Scientist: The starting design is a 67-residue minibinder against a plasmid replication protein RepL domain-containing protein from Alphaproteobacteria.

The target sequence is MSRRKHPGKPHKRDRGQYVGLPYAMLRHPAFMALSSDAVRVLIQMHLGFHGMNNGQISFSTRQAMQCLQSGSERAKRALDQLQVTGFIVCHAQSSFTMKTKKAREWEITFRPMPNGPPSHLWKKNDGSISATDGSQYGTDE

The binder starts as QSLYQRFIEAAVKLMAVLRDIEADREEAERARRRFVDLAERLPPDPDGSTEIVVRVDERYRRAMRRQ

Predicted complex (target, then binder):
Amino acid sequence: MSRRKHPGKPHKRDRGQYVGLPYAMLRHPAFMALSSDAVRVLIQMHLGFHGMNNGQISFSTRQAMQCLQSGSERAKRALDQLQVTGFIVCHAQSSFTMKTKKAREWEITFRPMPNGPPSHLWKKNDGSISATDGSQYGTDE
Amino acid sequence: QSLYQRFIEAAVKLMAVLRDIEADREEAERARRRFVDLAERLPPDPDGSTEIVVRVDERYRRAMRRQ
Repeated sequence: MSRRKHPGKPHKRDRGQYVGLPYAMLRHPAFMALSSDAVRVLIQMHLGFHGMNNGQISFSTRQAMQCLQSGSERAKRALDQLQVTGFIVCHAQSSFTMKTKKAREWEITFRPMPNGPPSHLWKKNDGSISATDGSQYGTDE
Repeated sequence: QSLYQRFIEAAVKLMAVLRDIEADREEAERARRRFVDLAERLPPDPDGSTEIVVRVDERYRRAMRRQ
């Protein structure tokens, strides 16, 4: 029996796309306060995470509009909530980092960076700066 | 049947509803409220590294969109 055929075993399986979500994060007030739109955008962005590309995940406002089936204001609100609550960080702005509208690049803070552990910035909101609805730095208050 | 199992099921349901392009906002909000209700009752993760793996499948989304 050959230990390895040409195709190998892994691509026989339909892997689907999986998102690993830390249990501690899921029960944290910052996450529980995210709107359903924000969670949709976060999950969709995470599909672009490949283990070594955190901080360089391409995700545009148009992609957010597509996943929400919404106009740009609703999509921007979702991205803004994720940023102010510390779940994502923008590392490259499309408007001033490159000549053409290069998509913004993102870090998902519960995933490792290529050179280090997850930053977990969302943890800063567990009692002093709440990202739940009503936070001073939240969008709706 | 345990509180933890119900939480896992609610998290999976929430992700499935949020992935479902045809789910309306009311359904998404109901799934989110159930998730939050269960999440508030659970103890901290003693290991600190537990992850809940949720499937987000393009094949599933296509089948639901159908003609």

How does it sit?

Colleague: All structures and outcomes here are computed predictions, with nothing measured. The binder's strand and flanking loops run along target residues Q17 to Y23, making backbone hydrogen bonds through binder T50, I52, V54 and V56. Its two helices lay F7, M15, L18 and F35 against a largely hydrophobic target surface that includes L21, L26, F31, V39 and I43.

Scientist: Binder V54 pairs its backbone with target V19. What does V54M do?

Colleague: It underperforms badly in silico, and no reliable pose emerges. Valine's short, branched side chain favors a strand, so the longer methionine may weaken or crowd the pairing.

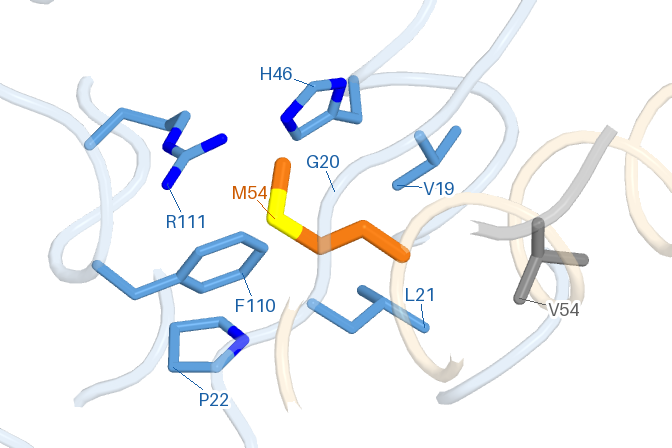
V54M overlaid on the earlier pose near target V19, G20 and L21, with the old side chain gray, the new one orange and target residues blue. The close-ups each come from a single predicted structure, whose polar contacts are dashed; some don't hold up in repeat predictions, and the text doesn't count them.

Scientist: How about R59W, at a binder loop residue with no consistent target contact?

Colleague: Predicted binding is unchanged. Tryptophan finds no steady partner either, so its large ring presumably has nothing to contribute here.

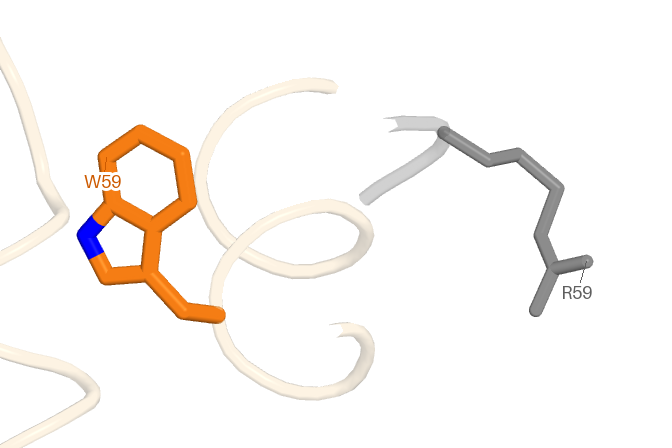
R59W, with the old binder overlaid on the new pose and no target residue close enough to draw.

Scientist: Binder D45 rests against target Y23. What happens with D45E?

Colleague: The variant performs about as well as the start in silico. Glutamate still meets Y23, although binder F7 loses target L26. The loop seems to have room for an extra methylene.

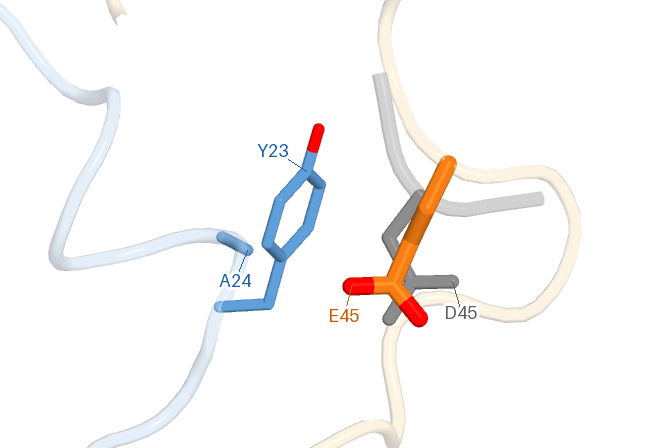
D45E beside target Y23 and A24.

Scientist: Binder E51 lies against target L21 and P22 and forms a salt bridge with R111. And E51D?

Colleague: That substitution is predicted to diminish binding sharply, leaving no trustworthy pose. The charge is the same, but aspartate may be too short to reach R111, and it is a poorer strand former.

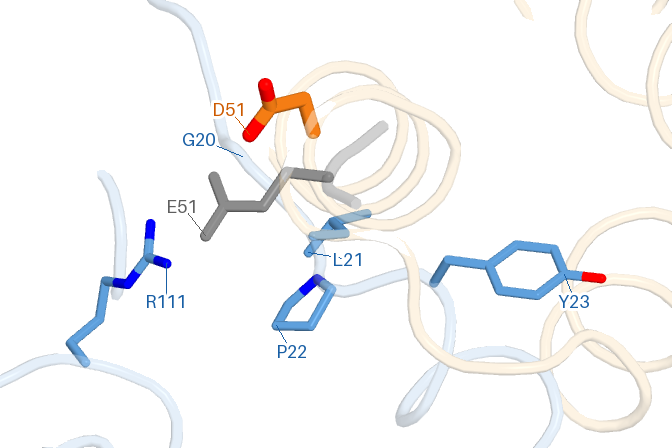
E51D overlaid on the earlier pose near target L21, P22 and R111.

Scientist: In the binder's first helix, R19 only grazes target Q44. What about R19Q?

Colleague: Predicted binding is improved, and this becomes the running best. Glutamine lightly touches target R40 and I43. Removing a positive charge near R40 may relieve repulsion, enough to outweigh a few losses elsewhere, including the salt bridge from binder R25 to target D37.

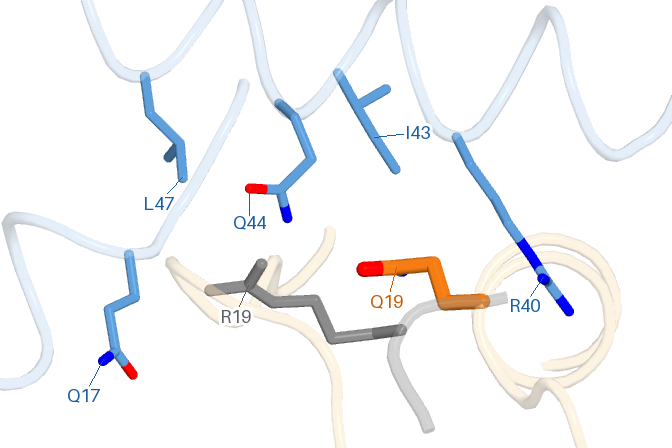
R19Q among target R40, I43, Q44 and L47.

Scientist: In that design, binder R32 just brushes target M32. What comes of adding R32A?

Colleague: It is predicted to boost binding greatly, making R19Q+R32A the running best. The pose shifts, and alanine settles against target S36 and R40. Binder M15 moves from target L21 and I43 to V19, and the backbone of binder A23 gains a hydrogen bond to target Q69. A small, uncharged side chain probably lets the second helix sit closer.

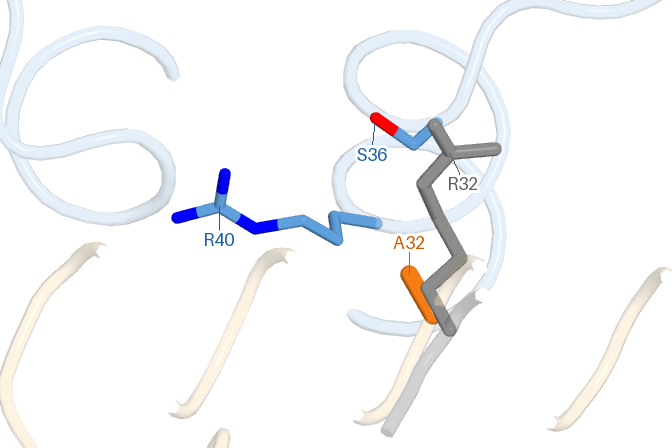
R32A beside target S36 and R40, with the old binder overlaid on the new pose.

Scientist: With binder A32 now against target S36 and R40, what does A32E do?

Colleague: It falls far short of the running best in silico. The pose shifts again, glutamate keeps only the S36 contact, and the hydrogen bond from binder A23 to target Q69 disappears. Since long side chains of either charge trail alanine, size looks like the main constraint.

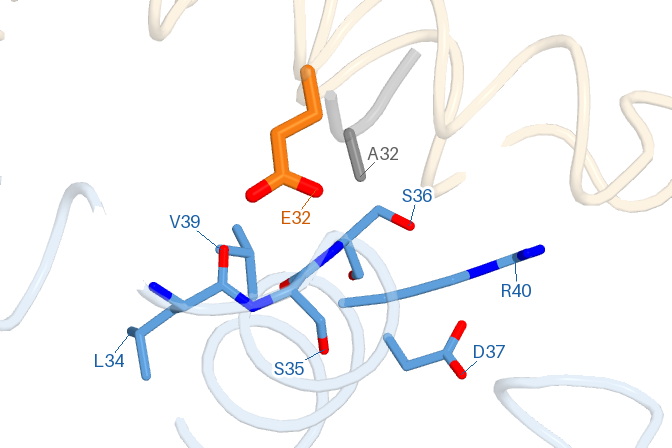
A32E near target S36, D37 and R40.

Scientist: Binder F35 nestles among target L21, F31 and V39. How does F35M fare?

Colleague: Predicted binding is reduced. Methionine only skims L21 and V39, and the backbone hydrogen bonds from binder A23 and R25 to target Q69 are lost. A slender, flexible chain may brace this patch less well than the ring.

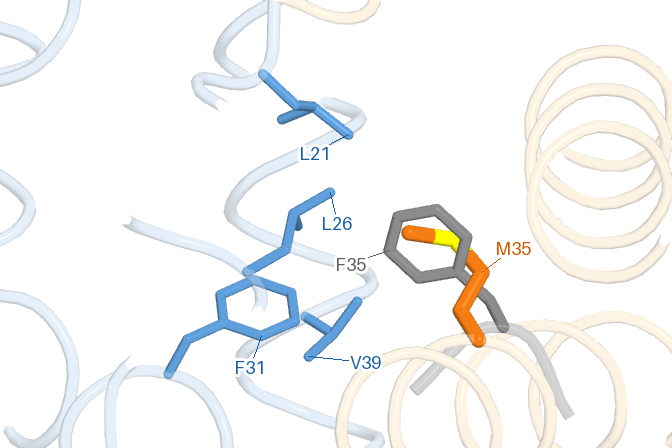
F35M facing target L21, L26, F31 and V39.

Scientist: Back at binder D45, still on target Y23, what about D45N?

Colleague: There is no real change in predicted binding. Asparagine keeps the Y23 contact, which suggests the negative charge is dispensable.

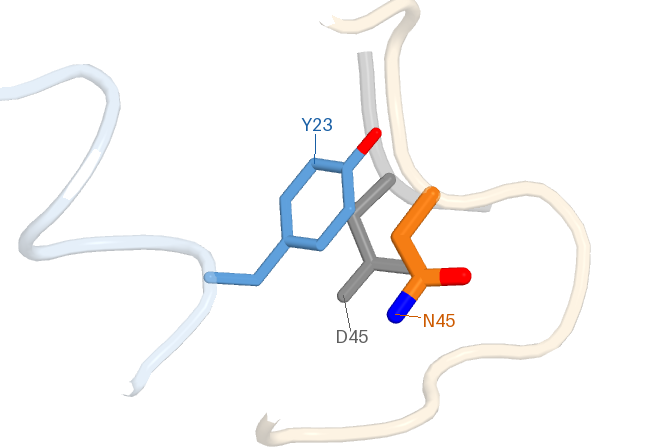
D45N beside target Y23.

Scientist: And F35L, replacing the binder's ring on target L21, F31 and V39?

Colleague: It matches the running best in silico, so phenylalanine stays. Leucine only grazes V39, while binder F7 picks up target L21. That also happens with methionine, so these contacts don't fully explain the difference. Leucine's compact, branched shape may support the packing better.

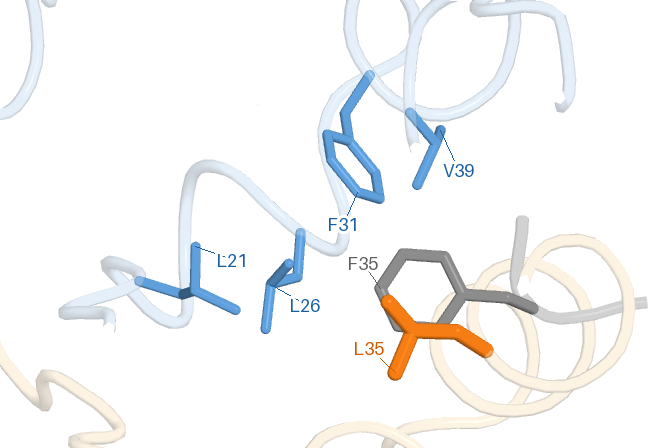
F35L facing target L21, L26, F31 and V39.

Scientist: Binder L14 lightly touches target V39, R40 and I43. What does L14R give?

Colleague: A large drop in predicted binding. Arginine makes no steady target contact, and binder F7, M15 and L18 lose their hold on target L26, V19 and I43, respectively. A charge at this hydrophobic spot, close to R40, probably disturbs the packing of the first helix.

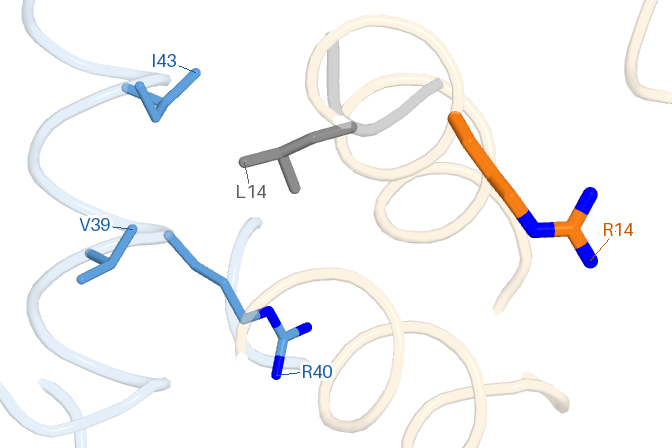
L14R near target V39, R40 and I43.

Scientist: On the binder's strand, V53 leans on target Y18. What about V53L?

Colleague: It underperforms by a wide margin in silico. Leucine still meets Y18, and binder Y60 and R61 even gain target contacts, so the contacts don't account for the loss. Valine's stronger preference for strands is one possibility.

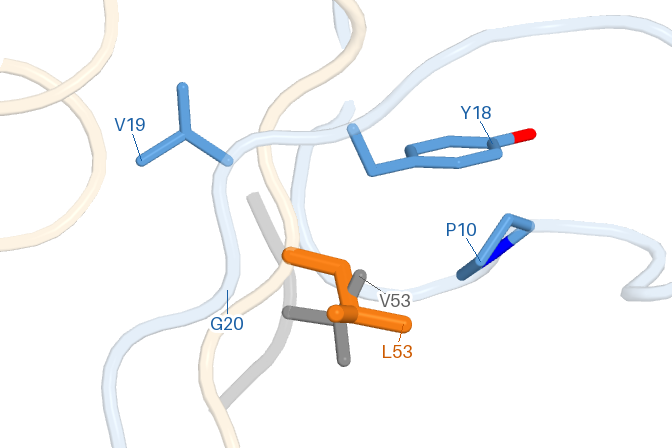
V53L beside target Y18, V19 and G20.

Scientist: Binder V54 now has both backbone pairing and side-chain contact with target V19. How does V54I do?

Colleague: The substitution is predicted to diminish binding. The backbone hydrogen bond survives, but the packing against V19 goes. Isoleucine also favors strands, so together with methionine it suggests there is little room for anything larger than valine.

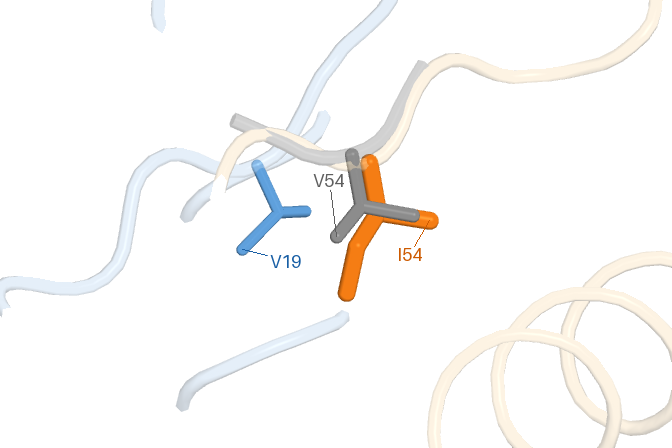
V54I beside target V19.

Scientist: What if binder F35, on target L21, F31 and V39, is changed by F35S?

Colleague: Predicted binding is severely reduced, and no dependable pose is found. Small, polar serine likely leaves a gap that the hydrophobic side chains at least partly fill.

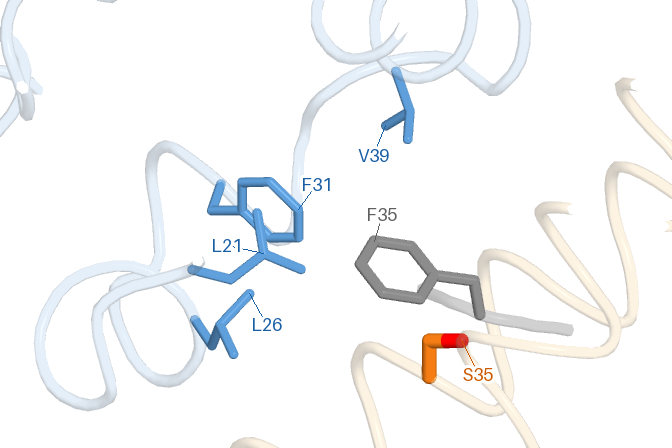
F35S near target L21, L26, F31 and V39.

Scientist: Binder D24 sits in a loop, in faint contact with target Q69. And D24E?

Colleague: It outperforms the running best in silico, so R19Q+R32A+D24E takes over. Glutamate touches Q69 just as faintly, and the contacts offer no explanation for the gain.

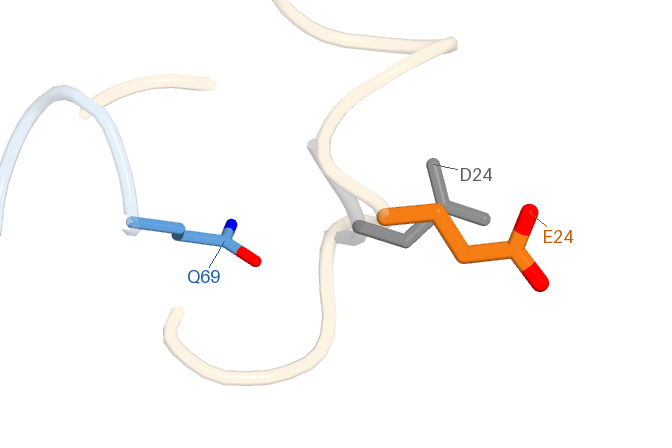
D24E beside target Q69.

Scientist: Binder V36 presses on target V39. What happens with V36P?

Colleague: The variant does far worse in silico and has no reliable pose. Proline lacks the backbone amide hydrogen a helix needs, so it probably distorts the helix that also carries binder A32 and F35.

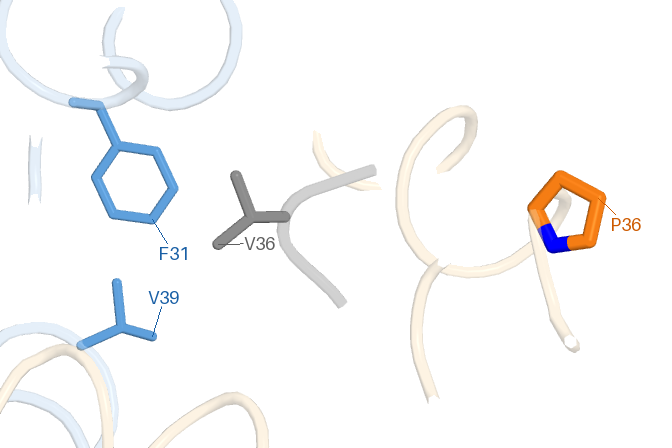
V36P overlaid on the earlier pose near target F31 and V39.

Scientist: And V36L, at that same contact with target V39?

Colleague: Predicted binding holds level, and valine is retained. Leucine keeps V39 and also reaches target F31. A larger, helix-friendly side chain apparently fits, but the added contact brings no evident benefit.

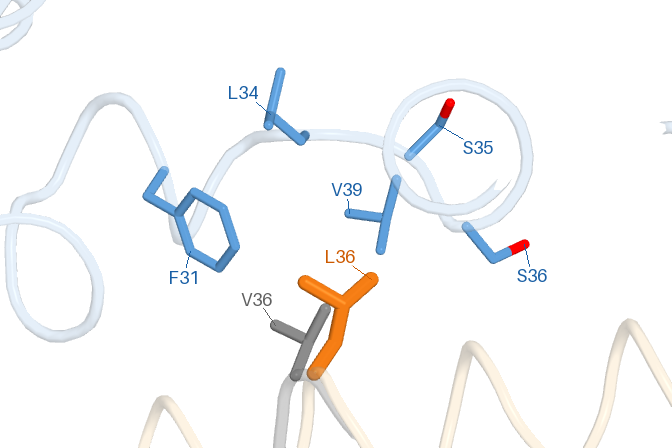
V36L beside target F31 and V39.

Scientist: Binder A28 makes only glancing contact with target R40. What does A28G do?

Colleague: It leaves predicted binding essentially unchanged. Glycine stays in light contact with R40, while binder E29 loses its salt bridge to that residue. Neither the methyl group nor that bridge seems essential.

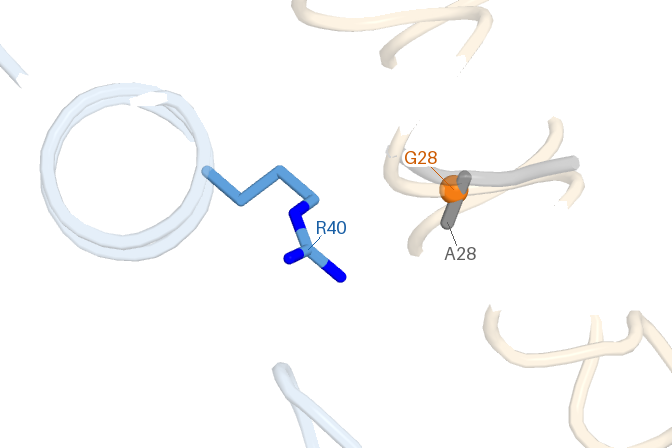
A28G beside target R40.

Scientist: Which design comes out best overall?

Colleague: R19Q+R32A+D24E, which far outperforms the start in silico and has a confidently predicted interface.

Its sequence is QSLYQRFIEAAVKLMAVLQDIEAEREEAERAARRFVDLAERLPPDPDGSTEIVVRVDERYRRAMRRQ

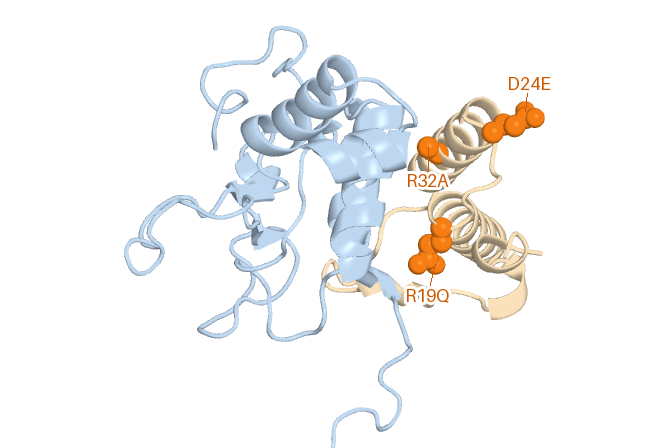
The whole final complex, with the target pale blue, the binder pale orange and the side chains changed by R19Q+R32A+D24E as orange spheres.

Scientist: So what does this target want from a binder?

Colleague: The predictions favor a strand paired along target Q17 to Y23, with valine at binder positions 53 and 54 and a glutamate at 51 that reaches target R111. Beside it, they favor hydrophobic helix faces: leucine at binder 14, phenylalanine or leucine at 35, and valine or leucine at 36, covering the surface around target L21, F31, V39 and I43. Near target S36 and R40, binder 32 does best as a small alanine and 19 as a neutral glutamine. Glutamate is preferred at binder 24, for unclear reasons, while 28, 45 and 59 tolerate the substitutions tried.

They disfavor larger side chains in place of the strand's valines, a shorter acid at 51, long charged residues at 32, arginine at 14, methionine and especially serine at 35, and proline within the second helix.